Shaping a minibinder against a Traorella post-transcriptional regulator

The surface our binder covers is a long, mostly helical stretch of a post-transcriptional regulator from Traorella, together with a neighboring patch of loop and helix. It offers leucines, isoleucines and valines, interspersed with polar side chains and exposed backbone. The binder is an 89-residue miniprotein with four helices. All structures here are predicted, and every outcome is computed from them rather than measured.

The target sequence: MDSKLQHQIELAIAIKTSQLQRCDLKSITEQHVRDTLYGSVWKNRPPKTFSKAVDDIFKITVNEIVAYLSSQAIILGGQMDESELDALIGEYSW

The starting binder: SSSEERKLAVFRRFLRILERSGGYGRVFVGMVRELKRLRPRMSRRTFRKAVRLVRELYRAAKEGTPEARVRFLDLLAEFLDILAEAERR

Here is the predicted structure of the unmutated complex.
Amino acid sequence: MDSKLQHQIELAIAIKTSQLQRCDLKSITEQHVRDTLYGSVWKNRPPKTFSKAVDDIFKITVNEIVAYLSSQAIILGGQMDESELDALIGEYSW
Amino acid sequence: SSSEERKLAVFRRFLRILERSGGYGRVFVGMVRELKRLRPRMSRRTFRKAVRLVRELYRAAKEGTPEARVRFLDLLAEFLDILAEAERR
Repeated sequence: MDSKLQHQIELAIAIKTSQLQRCDLKSITEQHVRDTLYGSVWKNRPPKTFSKAVDDIFKITVNEIVAYLSSQAIILGGQMDESELDALIGEYSW
Repeated sequence: SSSEERKLAVFRRFLRILERSGGYGRVFVGMVRELKRLRPRMSRRTFRKAVRLVRELYRAAKEGTPEARVRFLDLLAEFLDILAEAERR
């Protein structure tokens, strides 16, 4: 994929992010949208055309973003060493 | 719809914890840090409940089944409500 198409995809992500921030949650970032696209929507189904990519970007919802971010937090957070968690919690057993 | 507004408020608090954690794999560090910050605004009983919720969240994350992920989200909402209430005090 050449850099001009990637640049146009990034522009579409920025536009969609502005829409989500205005209409749903101000705290949503471009990185949240990008992570959801590449980590879920396009993971095993990369868009074959720029038109398909833009369509996918503008169909993203807040629910899809939160679901993906929650899934990543669960998967990666669950890899945390239980002894590290116990140590952190033990410092606050007051 | 107040149910939808409440769901978005929960999501906003969750995103803040993720951002302050420094990464998805540090979500439990972020949760415990928020508990530490808000401890002075909690009763001992409320604090113990919040700590129990963090441990339950961790166990659900380790289990990793679809059912555990649903349970995780329910526990997360309860935990974030406790933090939000403490923040308002």

Each variant is compared with the parent sequence, meaning the best design so far.

What happens with Arg39→Lys in the binder's second helix, where the arginine only grazes the target's Trp94? Computed binding holds steady, and the parent stays. The lysine finds no lasting partner, while binder Val32 picks up target Ile89. The swap keeps the positive charge and probably gives up little.

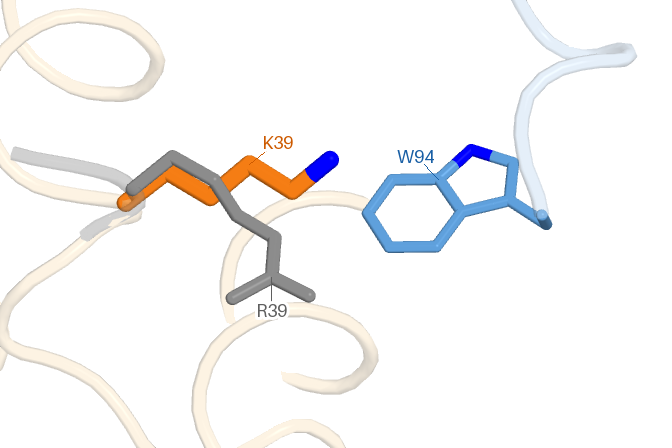
Arg39→Lys near target Trp94, with the old side chain in gray, the new one in orange and target residues in blue. Throughout, dashed lines are the polar contacts of just the one model drawn; only those that persist from model to model count as bonds in the text.

Suppose we combine Arg39→Gln with Gly25→Pro, in the loop before the second helix, where the glycine brushes target Leu76 and Gly77? This variant is a poorer predicted binder and is dropped. Pro25 rests on target Leu76, and Gln39 skims target Tyr92. These contacts do not explain the loss. A stiffer loop or the missing charge could be responsible, but the pair cannot tell us which.

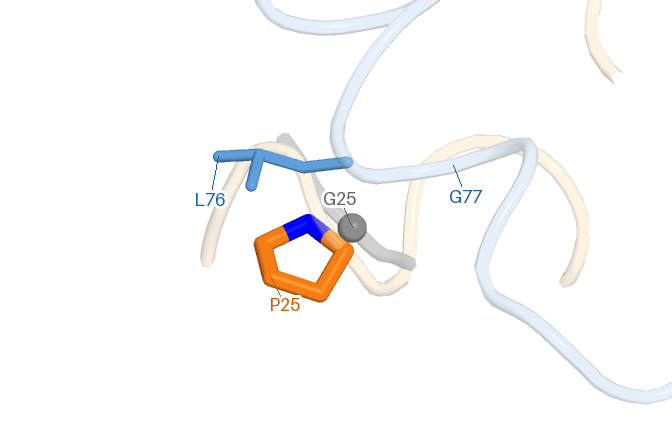
Gly25→Pro beside target Leu76 and Gly77.

How about Lys36→Arg in the second helix, where the lysine both lies against and hydrogen-bonds to target Tyr92? The modelled interface is about as good as before, so the lysine stays. Arg36 makes only glancing contact with target Leu88, and binder Leu8 leaves target Leu25. Apparently the bond to the tyrosine is dispensable.

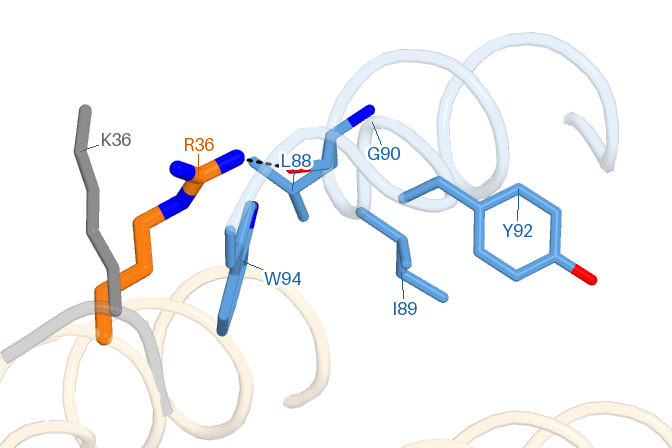
Lys36→Arg among target Leu88, Ile89, Tyr92 and Trp94.

In the third helix, Arg44 hydrogen-bonds to the backbone of target Trp94, and Val54 just reaches target Leu85 and Ile89. What do Arg44→Gln and Val54→Ile do together? Predicted binding is essentially unchanged, and neither is kept. Gln44 has no stable contact, Ile54 remains at the fringe of the same residues, and binder Lys36 settles against target Trp94. A bond to the very end of the target chain, which is likely mobile, may be worth little.

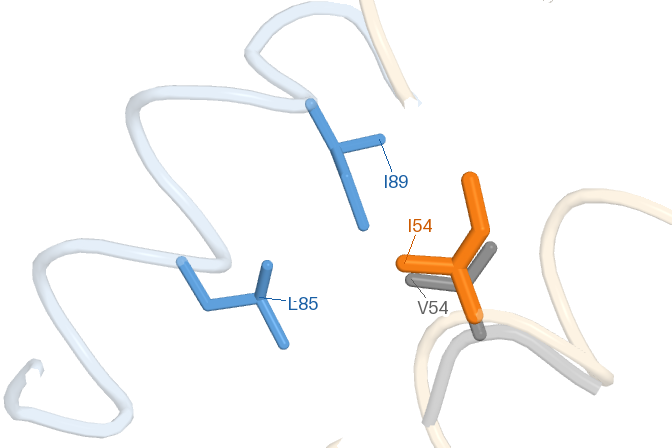
Val54→Ile facing target Leu85 and Ile89.

Binder Tyr24, in the loop after the first helix, hydrogen-bonds to target Asp35 and leans on target Leu69, Gln72 and Leu76. What should we expect from Tyr24→Pro? The modelled interface improves, and this variant becomes the parent sequence. Pro24 sits against target Gln72 and Ala73. In the first helix, Phe11 gains target Asn63 and Phe14 gains target Val66, while Leu15 leaves target His32. A compact residue that restricts the backbone may steady the loop and let that helix seat differently, outweighing the lost hydrogen bond.

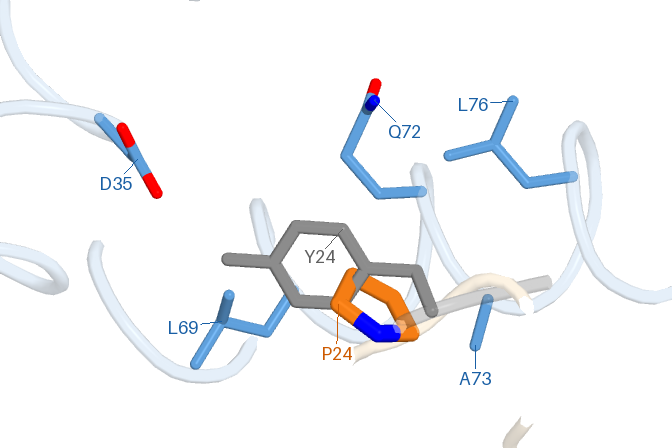
Tyr24→Pro with target Asp35, Leu69, Gln72, Ala73 and Leu76.

Now take Phe47→Trp in the third helix and Phe72→Leu in the fourth, where the rings touch target Trp94 and Ile74, respectively. How does that pair fare? Computed binding goes down, and both phenylalanines remain. Trp47 meets target Tyr92, and Leu72 meets target Ile74 and Ile75. Binder Phe14 and Leu18 move onto target Ala73, but Phe11 loses target Val62 and Asn63, and Phe14 loses target Val66. The first helix seems to slip along the surface, though we cannot assign that to either swap.

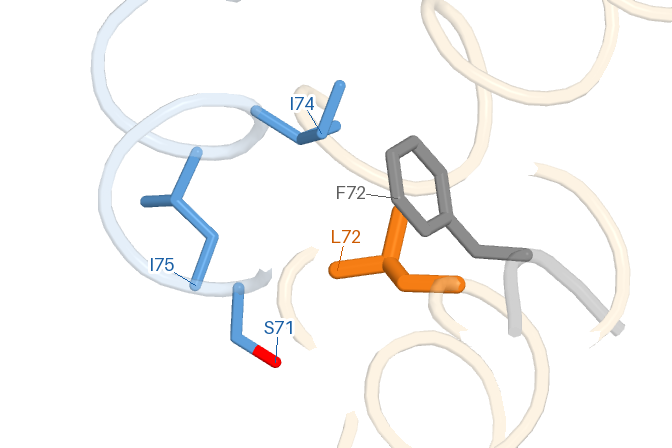
Phe72→Leu near target Ser71, Ile74 and Ile75.

Does Lys36→Arg behave differently in this parent, where the lysine simply lies against target Tyr92? Predicted binding stays level, and the swap is not adopted. Arginine takes up the same contact, presumably because either long side chain can stretch along an aromatic ring.

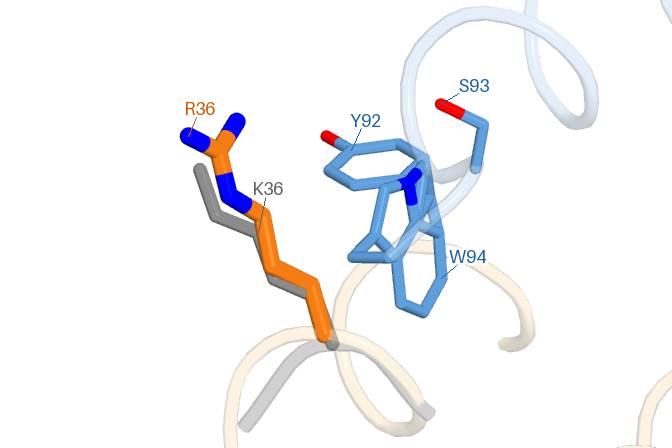
Lys36→Arg beside target Tyr92, Ser93 and Trp94.

Early in the first helix, Lys7 hydrogen-bonds to target Asn63, and Leu8 touches target Leu25. What follows from Lys7→Ile with Leu8→Ile? The modelled interface deteriorates sharply, and the variant is discarded. Ile8 still contacts target Leu25, but Ile7 hardly reaches the asparagine and has no side-chain donor. Binder Phe11 trades target Asn63 for Leu25 and Ile65, Leu15 gains target Ser27, and Phe14 loses target Val66. The lost bond may matter, as may two adjacent beta-branched residues, which suit a helix less well than those they replace.

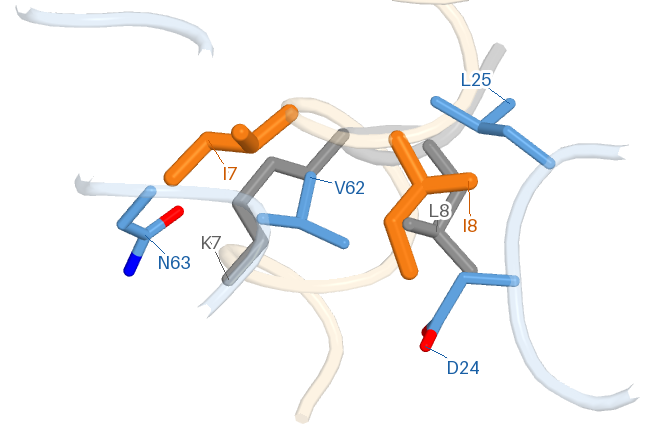
Lys7→Ile and Leu8→Ile with target Asp24, Leu25, Val62 and Asn63.

Consider Arg12→Glu in the first helix, where the arginine lies on target Leu25, together with Phe72→Trp, whose original ring contacts target Ile74. Which way does this go? The pair is predicted to boost binding, and both swaps join Pro24 in the parent sequence. Glu12 hydrogen-bonds to both the side chain and the backbone of target Ser27, while Trp72 spreads across target Ser70, Ala73 and Ile74. Binder Leu15 adds target Ser27 and Ile28, and Phe11 exchanges target Asn63 for Leu25. A carboxylate is a natural acceptor for a serine hydroxyl and a backbone amide, and an indole covers more helix surface than a phenyl ring. Either or both could account for the gain.

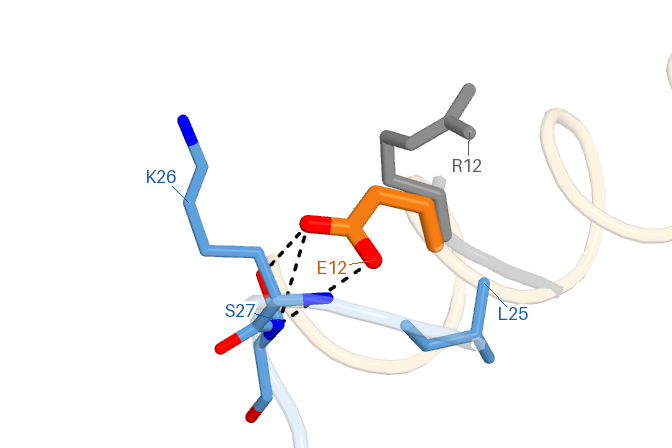
Arg12→Glu at the target loop of Leu25, Lys26 and Ser27.

Binder Phe14, in the first helix, nestles against target Val66, Leu69 and Ser70. What does Phe14→Trp do there? It is computed to be unfavorable and is left behind. Trp14 hydrogen-bonds to target Ser70 and touches Ala73, giving up the valine and leucine. Binder Pro24 shifts from target Ala73 to Leu76 and Phe28 gains target Leu85, while Leu15 and Leu18 lose target Ile28 and Leu69, respectively. The larger ring probably cannot occupy the phenylalanine's spot without displacing its neighbors.

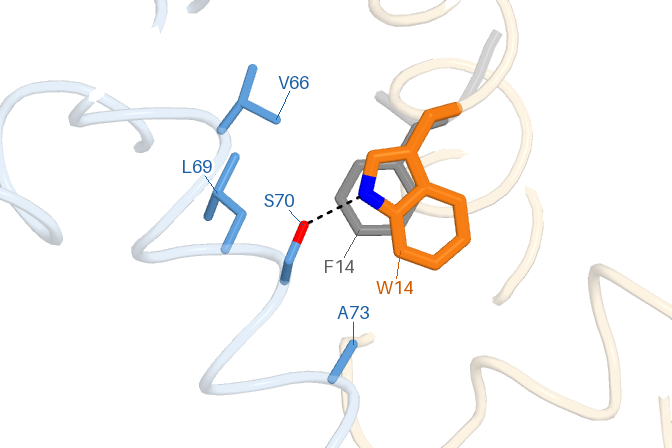
Phe14→Trp with target Val66, Leu69, Ser70 and Ala73.

And Phe14→Gln, putting a flexible, polar side chain in place of that ring on target Val66, Leu69 and Ser70? Computed binding goes down steeply, so Phe14 stays. Gln14 also hydrogen-bonds to target Ser70, but the nonpolar packing is gone. Binder Glu12 loses its backbone bond to target Ser27, and Leu15 leaves that serine too, despite new contacts for Phe11 and Pro24. Both replacements suggest that a bond to the target's Ser70 is poor compensation for uncovering Val66 and Leu69.

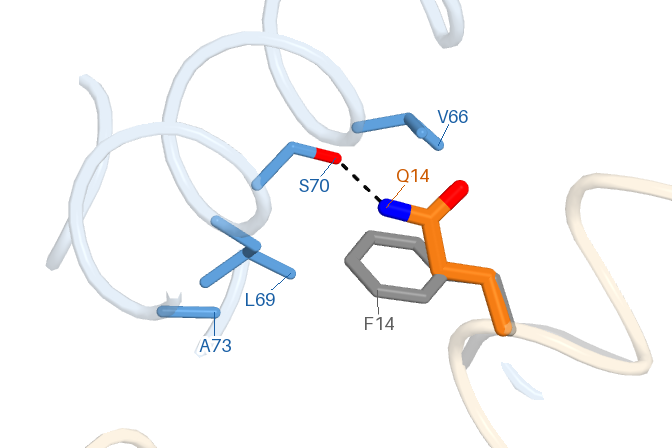
Phe14→Gln with target Val66, Leu69, Ser70 and Ala73.

With Glu12 and Trp72 in place, binder Lys36 still rests on target Tyr92. What does Lys36→Arg bring now? The variant is neither a better nor a poorer predicted binder, and the parent stands. Arg36 keeps the packing and adds a hydrogen bond to the tyrosine. That bond likely competes with water and yields little net benefit.

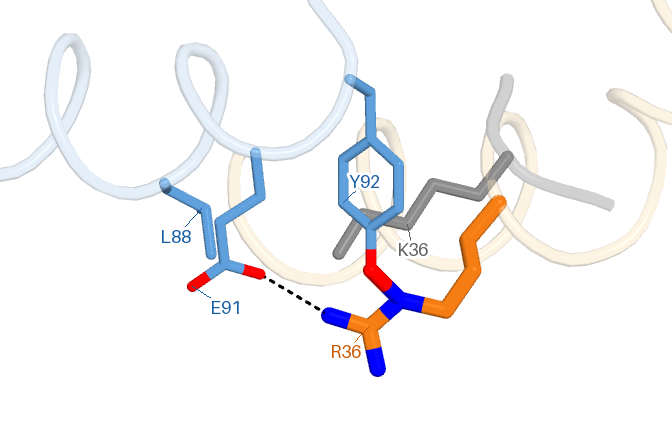
Lys36→Arg near target Leu88, Glu91 and Tyr92.

Binder Leu15, in the first helix, contacts target Leu25, Ser27 and Ile28, while Val29, in the second, contacts target Leu88. Where do Leu15→Pro and Val29→Phe take us? Together they are predicted to diminish binding, and neither is retained. Phe29 keeps target Leu88, and Pro15 touches target Ser27 and Leu69. Binder Glu12 makes more contact with the target loop, but Leu8 and Phe11 both lose target Leu25, and Phe11 also loses Val62. Proline lacks the amide hydrogen a helix needs, so distortion of the first helix is a plausible cause, although the swaps are not separated.

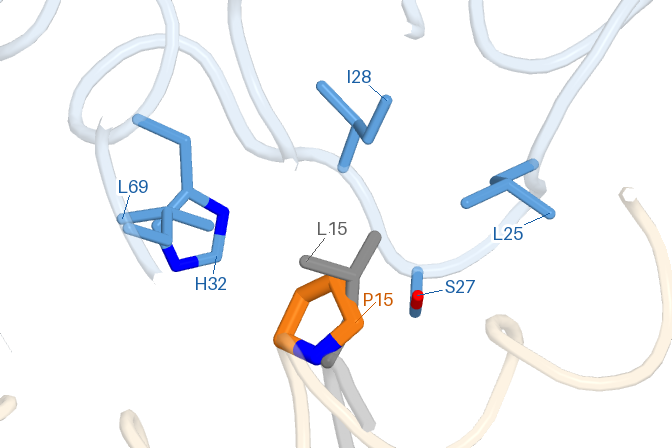
Leu15→Pro among target Leu25, Ser27, Ile28, His32 and Leu69.

What about Phe11→Gln, replacing a first-helix ring that touches target Leu25, Val62 and Val66, along with Arg39→Lys, where the arginine now has no regular partner? The modelled interface comes out about even, and the parent is unchanged. Gln11 holds on to target Val66 and hydrogen-bonds to Asn63, and Lys39 lies against target Trp94. This site seems more forgiving than binder position 14, perhaps because the asparagine offers a useful polar alternative.

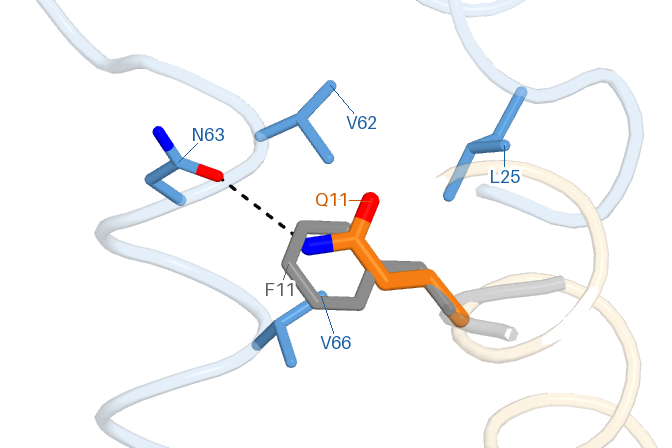
Phe11→Gln with target Leu25, Val62, Asn63 and Val66.

In the third helix, Tyr58 touches target Met80, Glu82 and Leu85 and hydrogen-bonds to the backbone of the first two. What if Tyr58→Leu accompanies Gly25→Pro, at the glycine that grazes target Leu76 and Gly77? Computed binding hardly moves, and both are set aside. Pro25 meets target Leu76, and Leu58 contacts target Gly78, Glu82 and Leu85. Binder Lys62 stops packing on target Gly78 and bonds to the backbone of Met80, while Lys36 and Val54 gain target Ile89 and Leu85, respectively. These adjustments may make up for the missing hydroxyl.

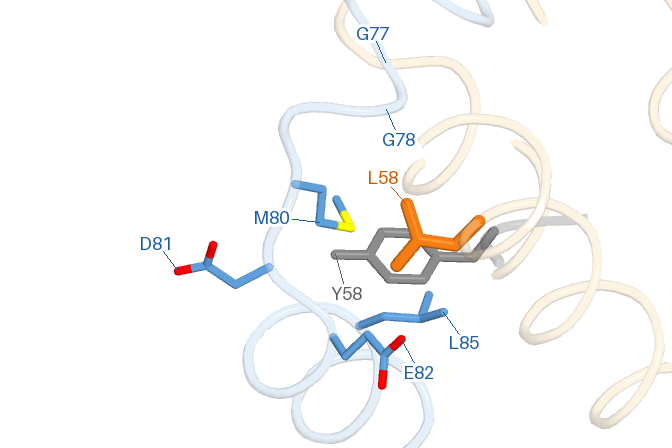
Tyr58→Leu near target Gly78, Met80, Glu82 and Leu85.

What does Arg39→Lys do by itself in this parent, starting from an arginine with no persistent target contact? Predicted binding is much the same, and Arg39 remains. The lysine is equally unattached, consistent with a position at the rim of the interface.

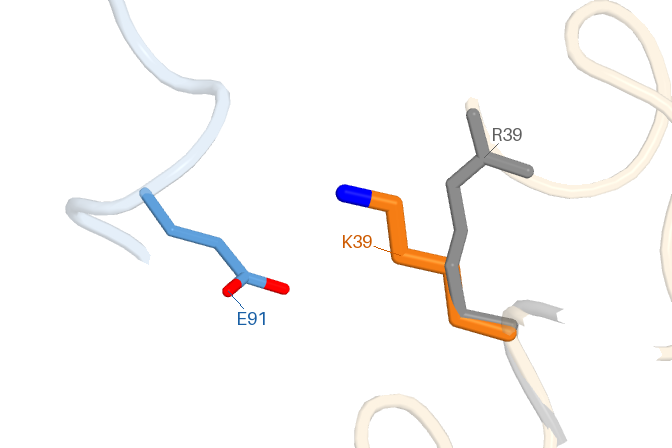
Arg39→Lys in the vicinity of target Glu91.

Binder Val29 touches target Leu88. How does Val29→Ile, just one carbon larger, compare? The swap is computed to be neutral and is not carried forward. Ile29 keeps target Leu88 and also reaches Met80. There is evidently room here, but the extra contact may be too small to matter.

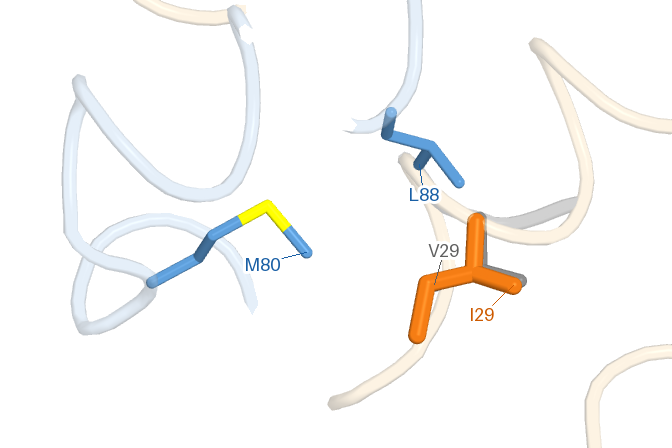
Val29→Ile with target Met80 and Leu88.

In this parent, Lys7 only skims target Asn63, and Phe11 covers target Leu25, Val62 and Val66. What comes of Lys7→Arg with Phe11→Ile? The modelled interface neither improves nor deteriorates appreciably, so the parent holds. Arg7 hydrogen-bonds to target Asn63, and Ile11 keeps the ring's partners. Meanwhile, binder Glu12 loses its backbone bond to target Ser27, and both it and Leu15 stop packing there. Gains and losses may cancel, and position 11 again appears not to require a ring.

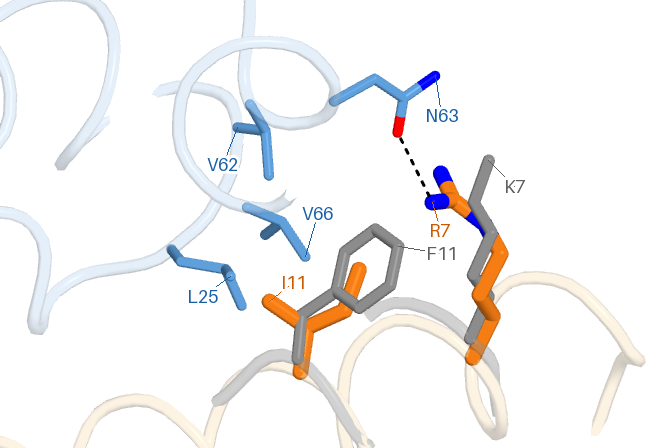
Phe11→Ile and Lys7→Arg with target Leu25, Val62, Asn63 and Val66.

What does Gly25→Pro do alone, given the glycine's faint contact with target Leu76 and Gly77? Computed binding stays where it was, and the glycine is kept. Pro25 again rests on target Leu76. This hints that the earlier loss with Arg39→Gln came from the glutamine or the combination, though the parent was different then.

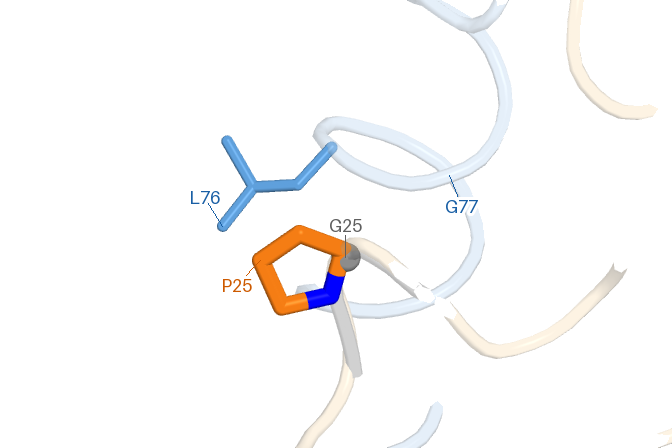
Gly25→Pro next to target Leu76 and Gly77.

The best design overall carries Tyr24→Pro, Arg12→Glu and Phe72→Trp. It is a far better predicted binder than the starting design, and its interface is modelled with confidence.

Its sequence: SSSEERKLAVFERFLRILERSGGPGRVFVGMVRELKRLRPRMSRRTFRKAVRLVRELYRAAKEGTPEARVRWLDLLAEFLDILAEAERR

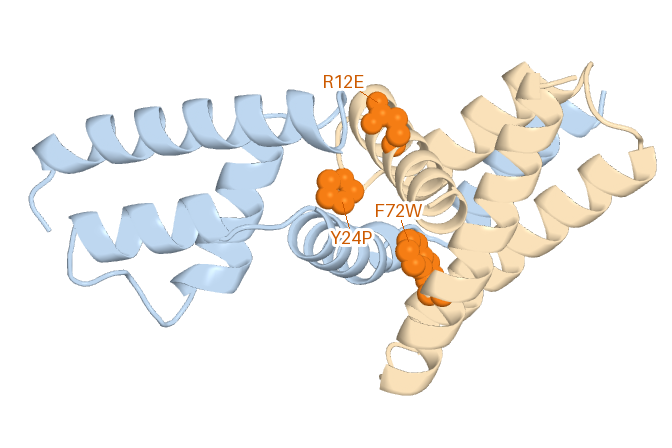
The final complex, with the target in pale blue, the binder in pale orange and the side chains that differ from the start as orange spheres.

So what does this target want? The predictions favor a well-seated first helix, with phenylalanine at binder position 14 covering target Val66, Leu69 and Ser70, and leucines at 8, 15 and 18 alongside. They favor proline at binder position 24, against target Gln72 and Ala73. They also favor, as a pair, a hydrogen-bond acceptor at 12 for target Ser27 and a broad aromatic at 72 over target Ser70, Ala73 and Ile74.

Farther along, binder Phe28, Val32, Phe47 and Val51 provide nonpolar cover for target Met80, Leu88, Ile89 and Tyr92, and Arg55 forms a salt bridge with target Asp86, though none of these is tested alone. Binder positions 11, 25, 29, 36 and 58 tolerate some substitution, as does lysine at 39, but extra contacts there bring no predicted gain.

The predictions argue most directly against tryptophan or glutamine at binder position 14. On the evidence of paired swaps, they also discourage proline within the first helix, isoleucines at both 7 and 8, Trp47 with Leu72, and Pro25 with Gln39. Above all, they favor preserving the nonpolar fit against the target's Val66 and Leu69, even when giving it up would add a hydrogen bond.